Side-chain substitutions in a minibinder against a bacterial peroxiredoxin

The starting design was an 81-residue helical minibinder, modelled against a largely loop-built surface of a bacterial thioredoxin-dependent peroxiredoxin. Every structure and binding outcome described here was computed, not measured.

Target sequence: MPNIGDKAPDFNLLDQNLERVELKKMLAKGKTLLVFYPGNDTPVCTAQLCDYRDHYAGFQKLGVQIYGISIAPTETQANLKFSEKYHFPFPLLNDYDGRVTKSYQVMSMLGMPKRALFLLSEDGTILYKHVESLPIFRKAGEELLQELQEAIAKAPAAAPASGHH

Starting binder sequence: MFESYFDGMSKEELKRTALQAADLVEEMLEYQDETGLSEEEVEELKEKVEEAKEEVKSSGDSVEELREKYFELQKIFLRLI

The binder's Phe2, Tyr5, Gln20 and Ala21 lay along the target's Met109 to Met112 loop, while its Glu27, Met28, Tyr31 and Glu34 covered the target's Leu134 to Phe137 stretch. Binder Phe77 bridged these two patches. The binder's last residue, Ile81, hydrogen-bonded through its backbone to target Thr42, Val44, Cys45 and Arg115. Each variant was made from, and compared with, the best design so far, called the template.

The first variant combined Y5H, E27K, S38T and I81V, and the predicted result was an improvement in binding. Binder Val81 gave up side-chain contact with target Thr42 but kept the terminal hydrogen bonds. The binder's His5 lost the tyrosine's bond to the target's Met109 backbone, while its Tyr70 gained backbone partners in that loop. Binder Lys27 still met target Leu134, and binder Thr38 stayed off the interface. No substitution could be credited alone, and all four entered the template.

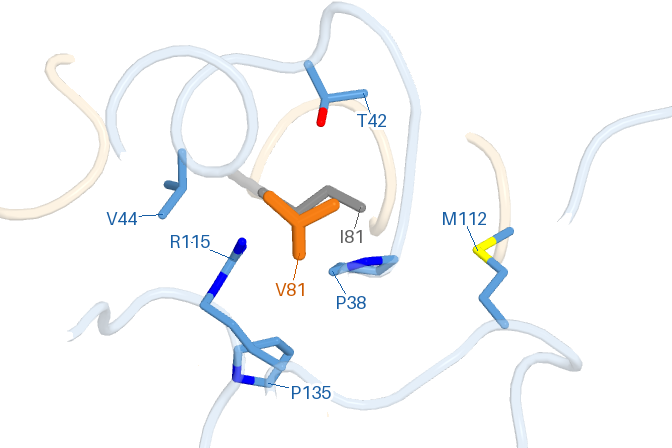
I81V beside target Pro38, Thr42, Val44, Met112, Arg115 and Pro135, with the old side chain gray, the new one orange and target residues blue. Each close-up shows one of several predicted models, with close polar atoms joined by dashes; the text counts only contacts that most of the models share.

As far as predicted binding went, Y31K with Y70E was detrimental. Binder Lys31 traded target Leu134 for Ile136, keeping Phe137. Binder Glu70 lost the tyrosine's hydrogen bonds to the target's Met109 to Gly111 backbone, although binder His5 picked up the bond to Met109. Placing charges beside two nonpolar patches may have been costly.

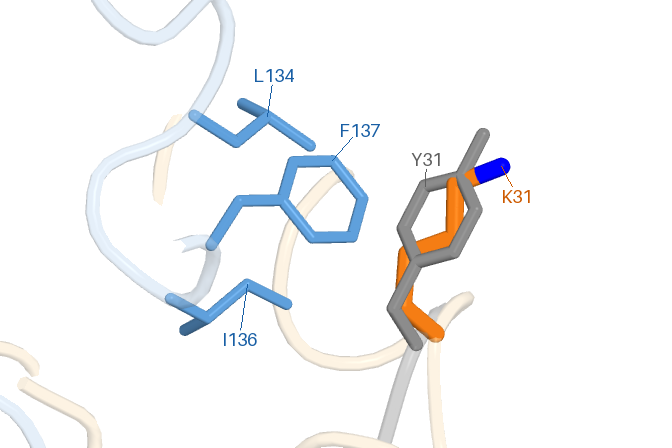
Y31K beside target Leu134, Ile136 and Phe137.

For the binder carrying Y70I and V81Y, modelled association was strongly disfavored relative to the template. Binder Ile70 made no lasting contact. Binder Tyr81 left target Pro38, lay against Val44, Pro135 and Ile136, and lost its backbone bond to Val44. The ring was plausibly too large for the space that valine had occupied.

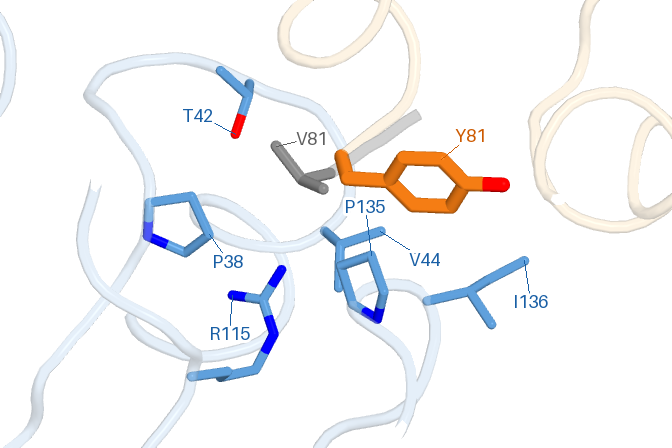
V81Y among target Pro38, Thr42, Val44, Arg115, Pro135 and Ile136.

Set against the template, the A21F, M28L, Y31V and V81I variant was predicted to be a much weaker binder. The binder's Phe21 and Leu28 kept their partners, and its Ile81 regained target Thr42. However, binder Val31 reached only target Ile136, abandoning Leu134 and Phe137, and binder Tyr70 lost its bonds to target Met109 and Leu110. Hydrophobic character alone evidently did not guarantee a fit.

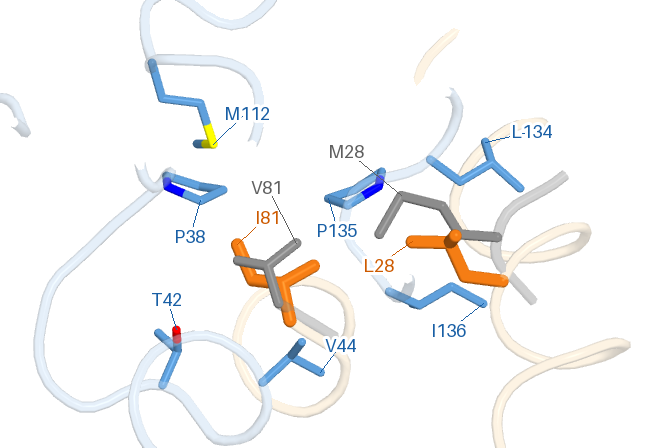
V81I and M28L with target Pro38, Thr42, Val44, Met112 and Leu134 to Ile136.

Next came T17Y, L24N, E34V and R79F, and the computed verdict was a large loss. Binder Asn24 lost the leucine's contact with target Met109, whereas the other new side chains kept the same neighbors. Elsewhere, binder Phe77 slipped off target Pro38. Replacing a nonpolar side chain with an amide beside methionine may have hurt, but the contacts hardly explained so large a drop.

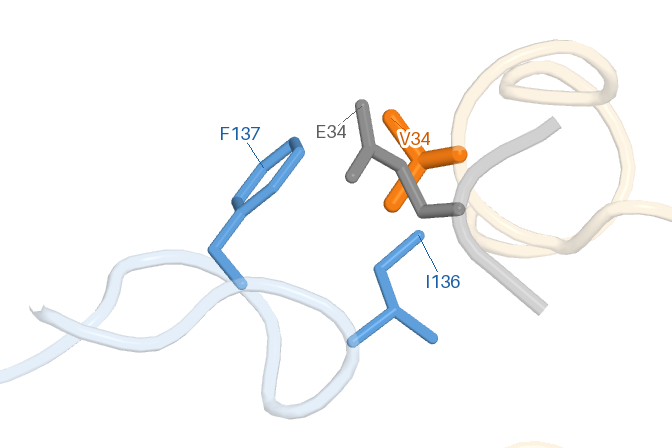
E34V beside target Ile136 and Phe137.

The K27P and L78E variant was predicted to bind less strongly than the template. Binder Pro27 still touched target Leu134, but proline lacks the backbone hydrogen needed within a helix and may have strained the first one. Binder Glu78 kept target Met112 and lost Thr42, putting a carboxylate where leucine had offered a nonpolar surface. Binder Gln74 also lost its bond to the target's Leu110 backbone.

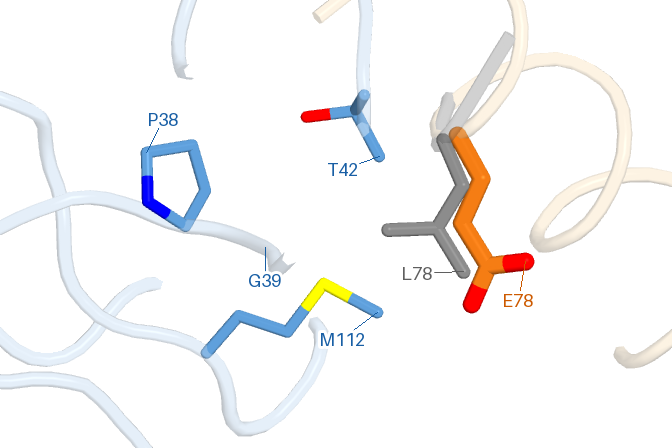
L78E near target Pro38, Gly39, Thr42 and Met112.

Were the binder to take on G36D and Y70L, the predicted result would be an improvement in binding. Binder Asp36 only brushed target Pro43, and binder Leu70 only grazed target Leu110, giving up the tyrosine's hydrogen bonds. Other binder residues filled in: His5 bonded to the target's Met109 backbone, Phe6 met target Leu110, and Ala21 met target Met109. This rearrangement may have outweighed the lost bonds, although the His5 and Phe6 contacts had each appeared in a poorer variant too. Both substitutions joined the template.

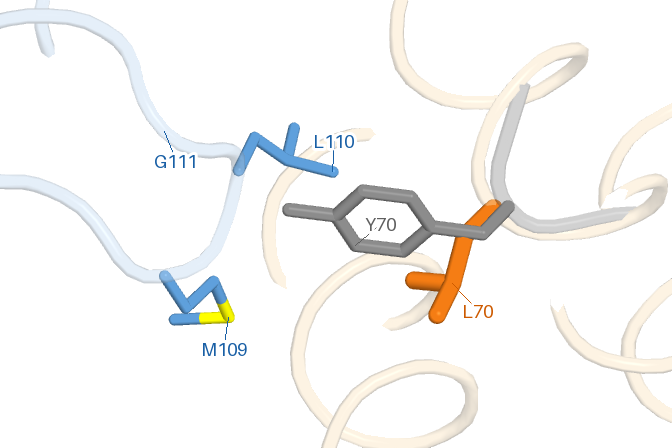
Y70L beside target Met109, Leu110 and Gly111.

In the prediction, M1R, F2E, M28K and F77M together were highly detrimental to binding. Binder Arg1 lay clear of the target, and binder Glu2 lost the phenylalanine's hold on target Ile71 and Met112. Binder Lys28 lost target Ile136, and binder Met77 no longer reached target Pro38 or Pro135. Binder Glu34 exchanged its nonpolar contacts for a salt bridge with target Arg138, which apparently could not compensate for so much lost packing.

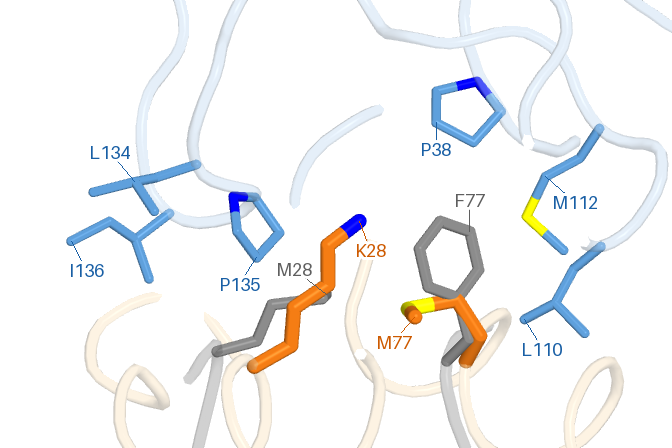
F77M and M28K with target Pro38, Leu110, Met112 and Leu134 to Ile136.

With L24Y and V81W, the binder's predicted association was heavily disfavored relative to the template. Binder Tyr24 gained firmer contact with target Leu110 and Pro135. Binder Trp81, however, shifted from target Pro38 toward Val44 and Ile136, losing the backbone bonds to Val44 and Cys45. The resemblance to V81Y suggested that large rings displaced the binder's terminus.

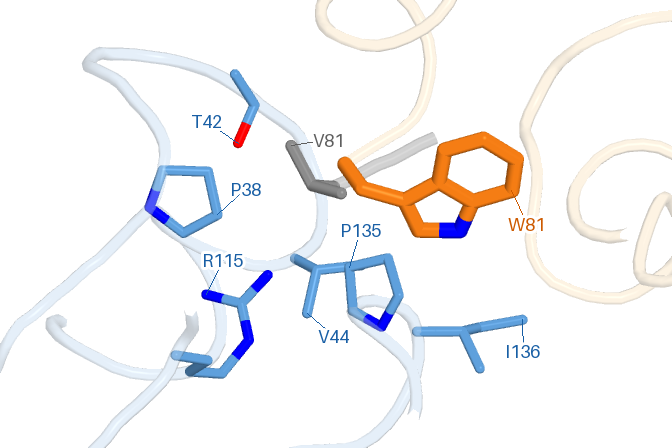
V81W among target Pro38, Thr42, Val44, Arg115, Pro135 and Ile136.

The M1S and K27E variant was modelled as roughly equivalent to the template in binding. Binder Ser1 skimmed target Tyr96 instead of Pro73, and binder Glu27 rested against target Leu134 as lysine had. The sign of the charge seemed unimportant there, perhaps because both side chains offer nonpolar carbons to the leucine.

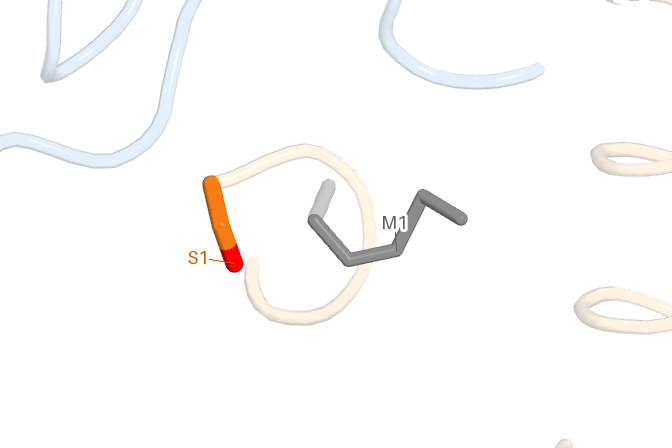
M1S, with the old binder laid onto the new pose and no target residue close enough to draw.

For M1S paired with Y31H, the computed verdict was neutral. Binder Ser1 again stayed peripheral. Binder His31 lost target Leu134 but kept Ile136 and Phe137. That leucine contact therefore looked dispensable, and a flat ring may have suited this surface better than lysine or valine, though those came with other substitutions.

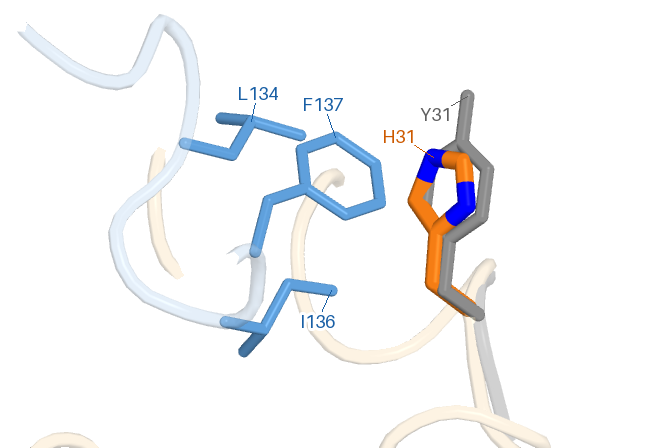
Y31H beside target Leu134, Ile136 and Phe137.

The E68D and L78M variant was expected to bind about as strongly as the template. Binder position 68 remained outside the interface. Binder Met78 kept target Met112 and lost Thr42, just as glutamate had, so the earlier decline more likely reflected charge or the accompanying proline. Binder Phe77 lost target Pro38, and binder Gln74 lost target Met112, without evident cost.

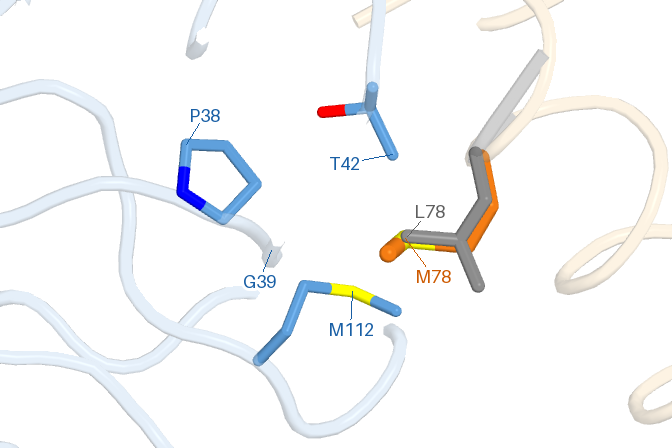
L78M near target Pro38, Gly39, Thr42 and Met112.

Giving the binder A21L and R79E produced a predicted loss of binding. Binder Leu21 retained target Leu110 but lost Met109, and binder Gln74 lost both its packing and its hydrogen bond with target Leu110. The larger side chain may have nudged that loop away. Binder Glu79, like the arginine, only skirted target Pro43, though an effect of the reversed charge could not be excluded.

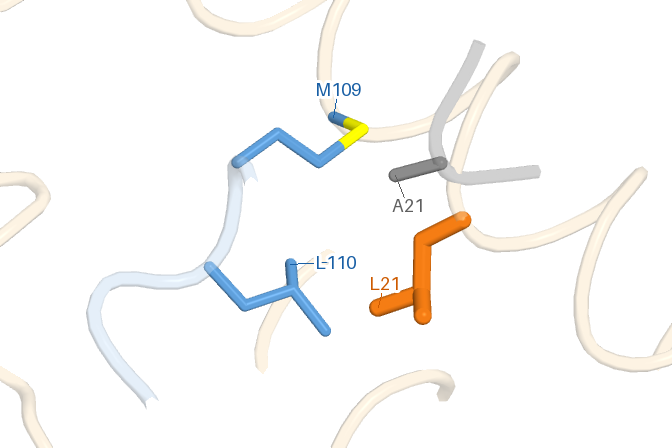
A21L beside target Met109 and Leu110.

As for D36S, L70E, L80A and V81I, the combination was predicted to be severely detrimental. The binder's Ser36, Glu70 and Ala80 remained marginal contacts, while its Ile81 lost the backbone bond to target Arg115. The binder's Ala21, Gln74 and Phe77 lost packing against target Met109, Leu110 and Pro38, respectively. Isoleucine had formed that arginine bond in earlier designs, so it could not simply be blamed.

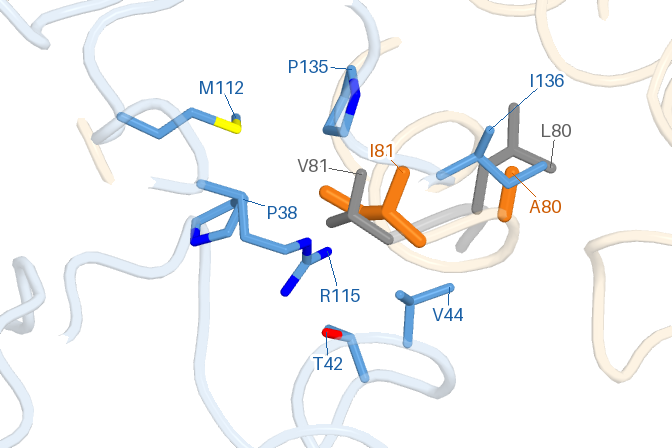
V81I and L80A with target Pro38, Thr42, Val44, Met112, Arg115, Pro135 and Ile136.

For the binder carrying E51K and L78M, predicted association was on par with the template. Binder position 51, in the second helix, had no lasting target contact with either charge. Binder Met78 again held target Met112 without Thr42, supporting methionine as an acceptable substitute for leucine.

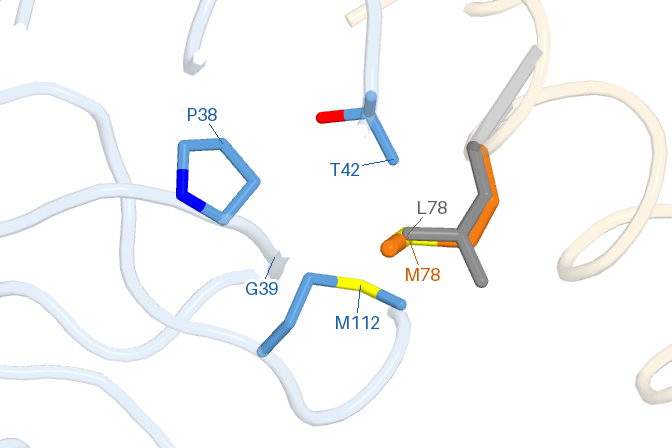
L78M with target Pro38, Gly39, Thr42 and Met112.

The best design overall carried Y5H, E27K, G36D, S38T, Y70L and I81V. It had a confidently modelled interface and was predicted to bind better than the starting design.

Final binder sequence: MFESHFDGMSKEELKRTALQAADLVEKMLEYQDETDLTEEEVEELKEKVEEAKEEVKSSGDSVEELREKLFELQKIFLRLV

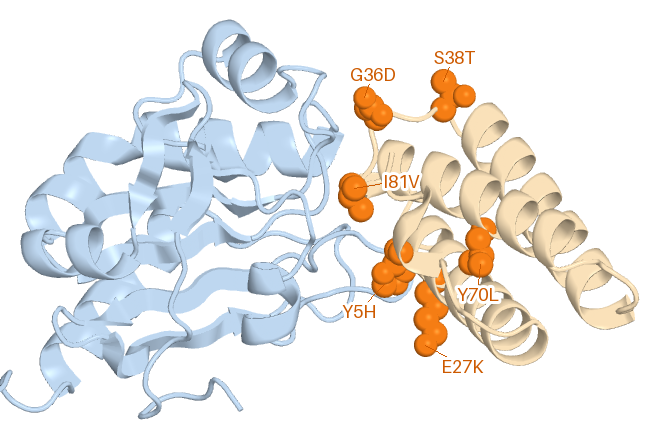
The final complex, with the target pale blue, the binder pale orange and side chains that differ from the start shown as orange spheres.

The predictions favored a binder that covered the target's nonpolar loops while satisfying their exposed backbone. At binder position 81, they favored a compact side chain such as valine, lying against target Pro38 and Pro135 and leaving the terminal backbone bonded to target Thr42, Val44, Cys45 and Arg115. Around the target's Met109 to Met112 loop, the preferred binder had phenylalanines at 2, 6 and 77, a small residue at 21, leucine at 70, and leucine or methionine at 78, with its His5 and Gln74 supplying hydrogen bonds. Along target Leu134 to Phe137, the models favored binder Met28 and a tyrosine or histidine ring at 31, and accepted either charge at 27.

The features to avoid were large rings at binder position 81, extra bulk at 21, proline within the first helix, and charged or polar replacements at 2, 24, 28, 70 and 78. Because substitutions always came in groups, these preferences remained inferences from the predictions.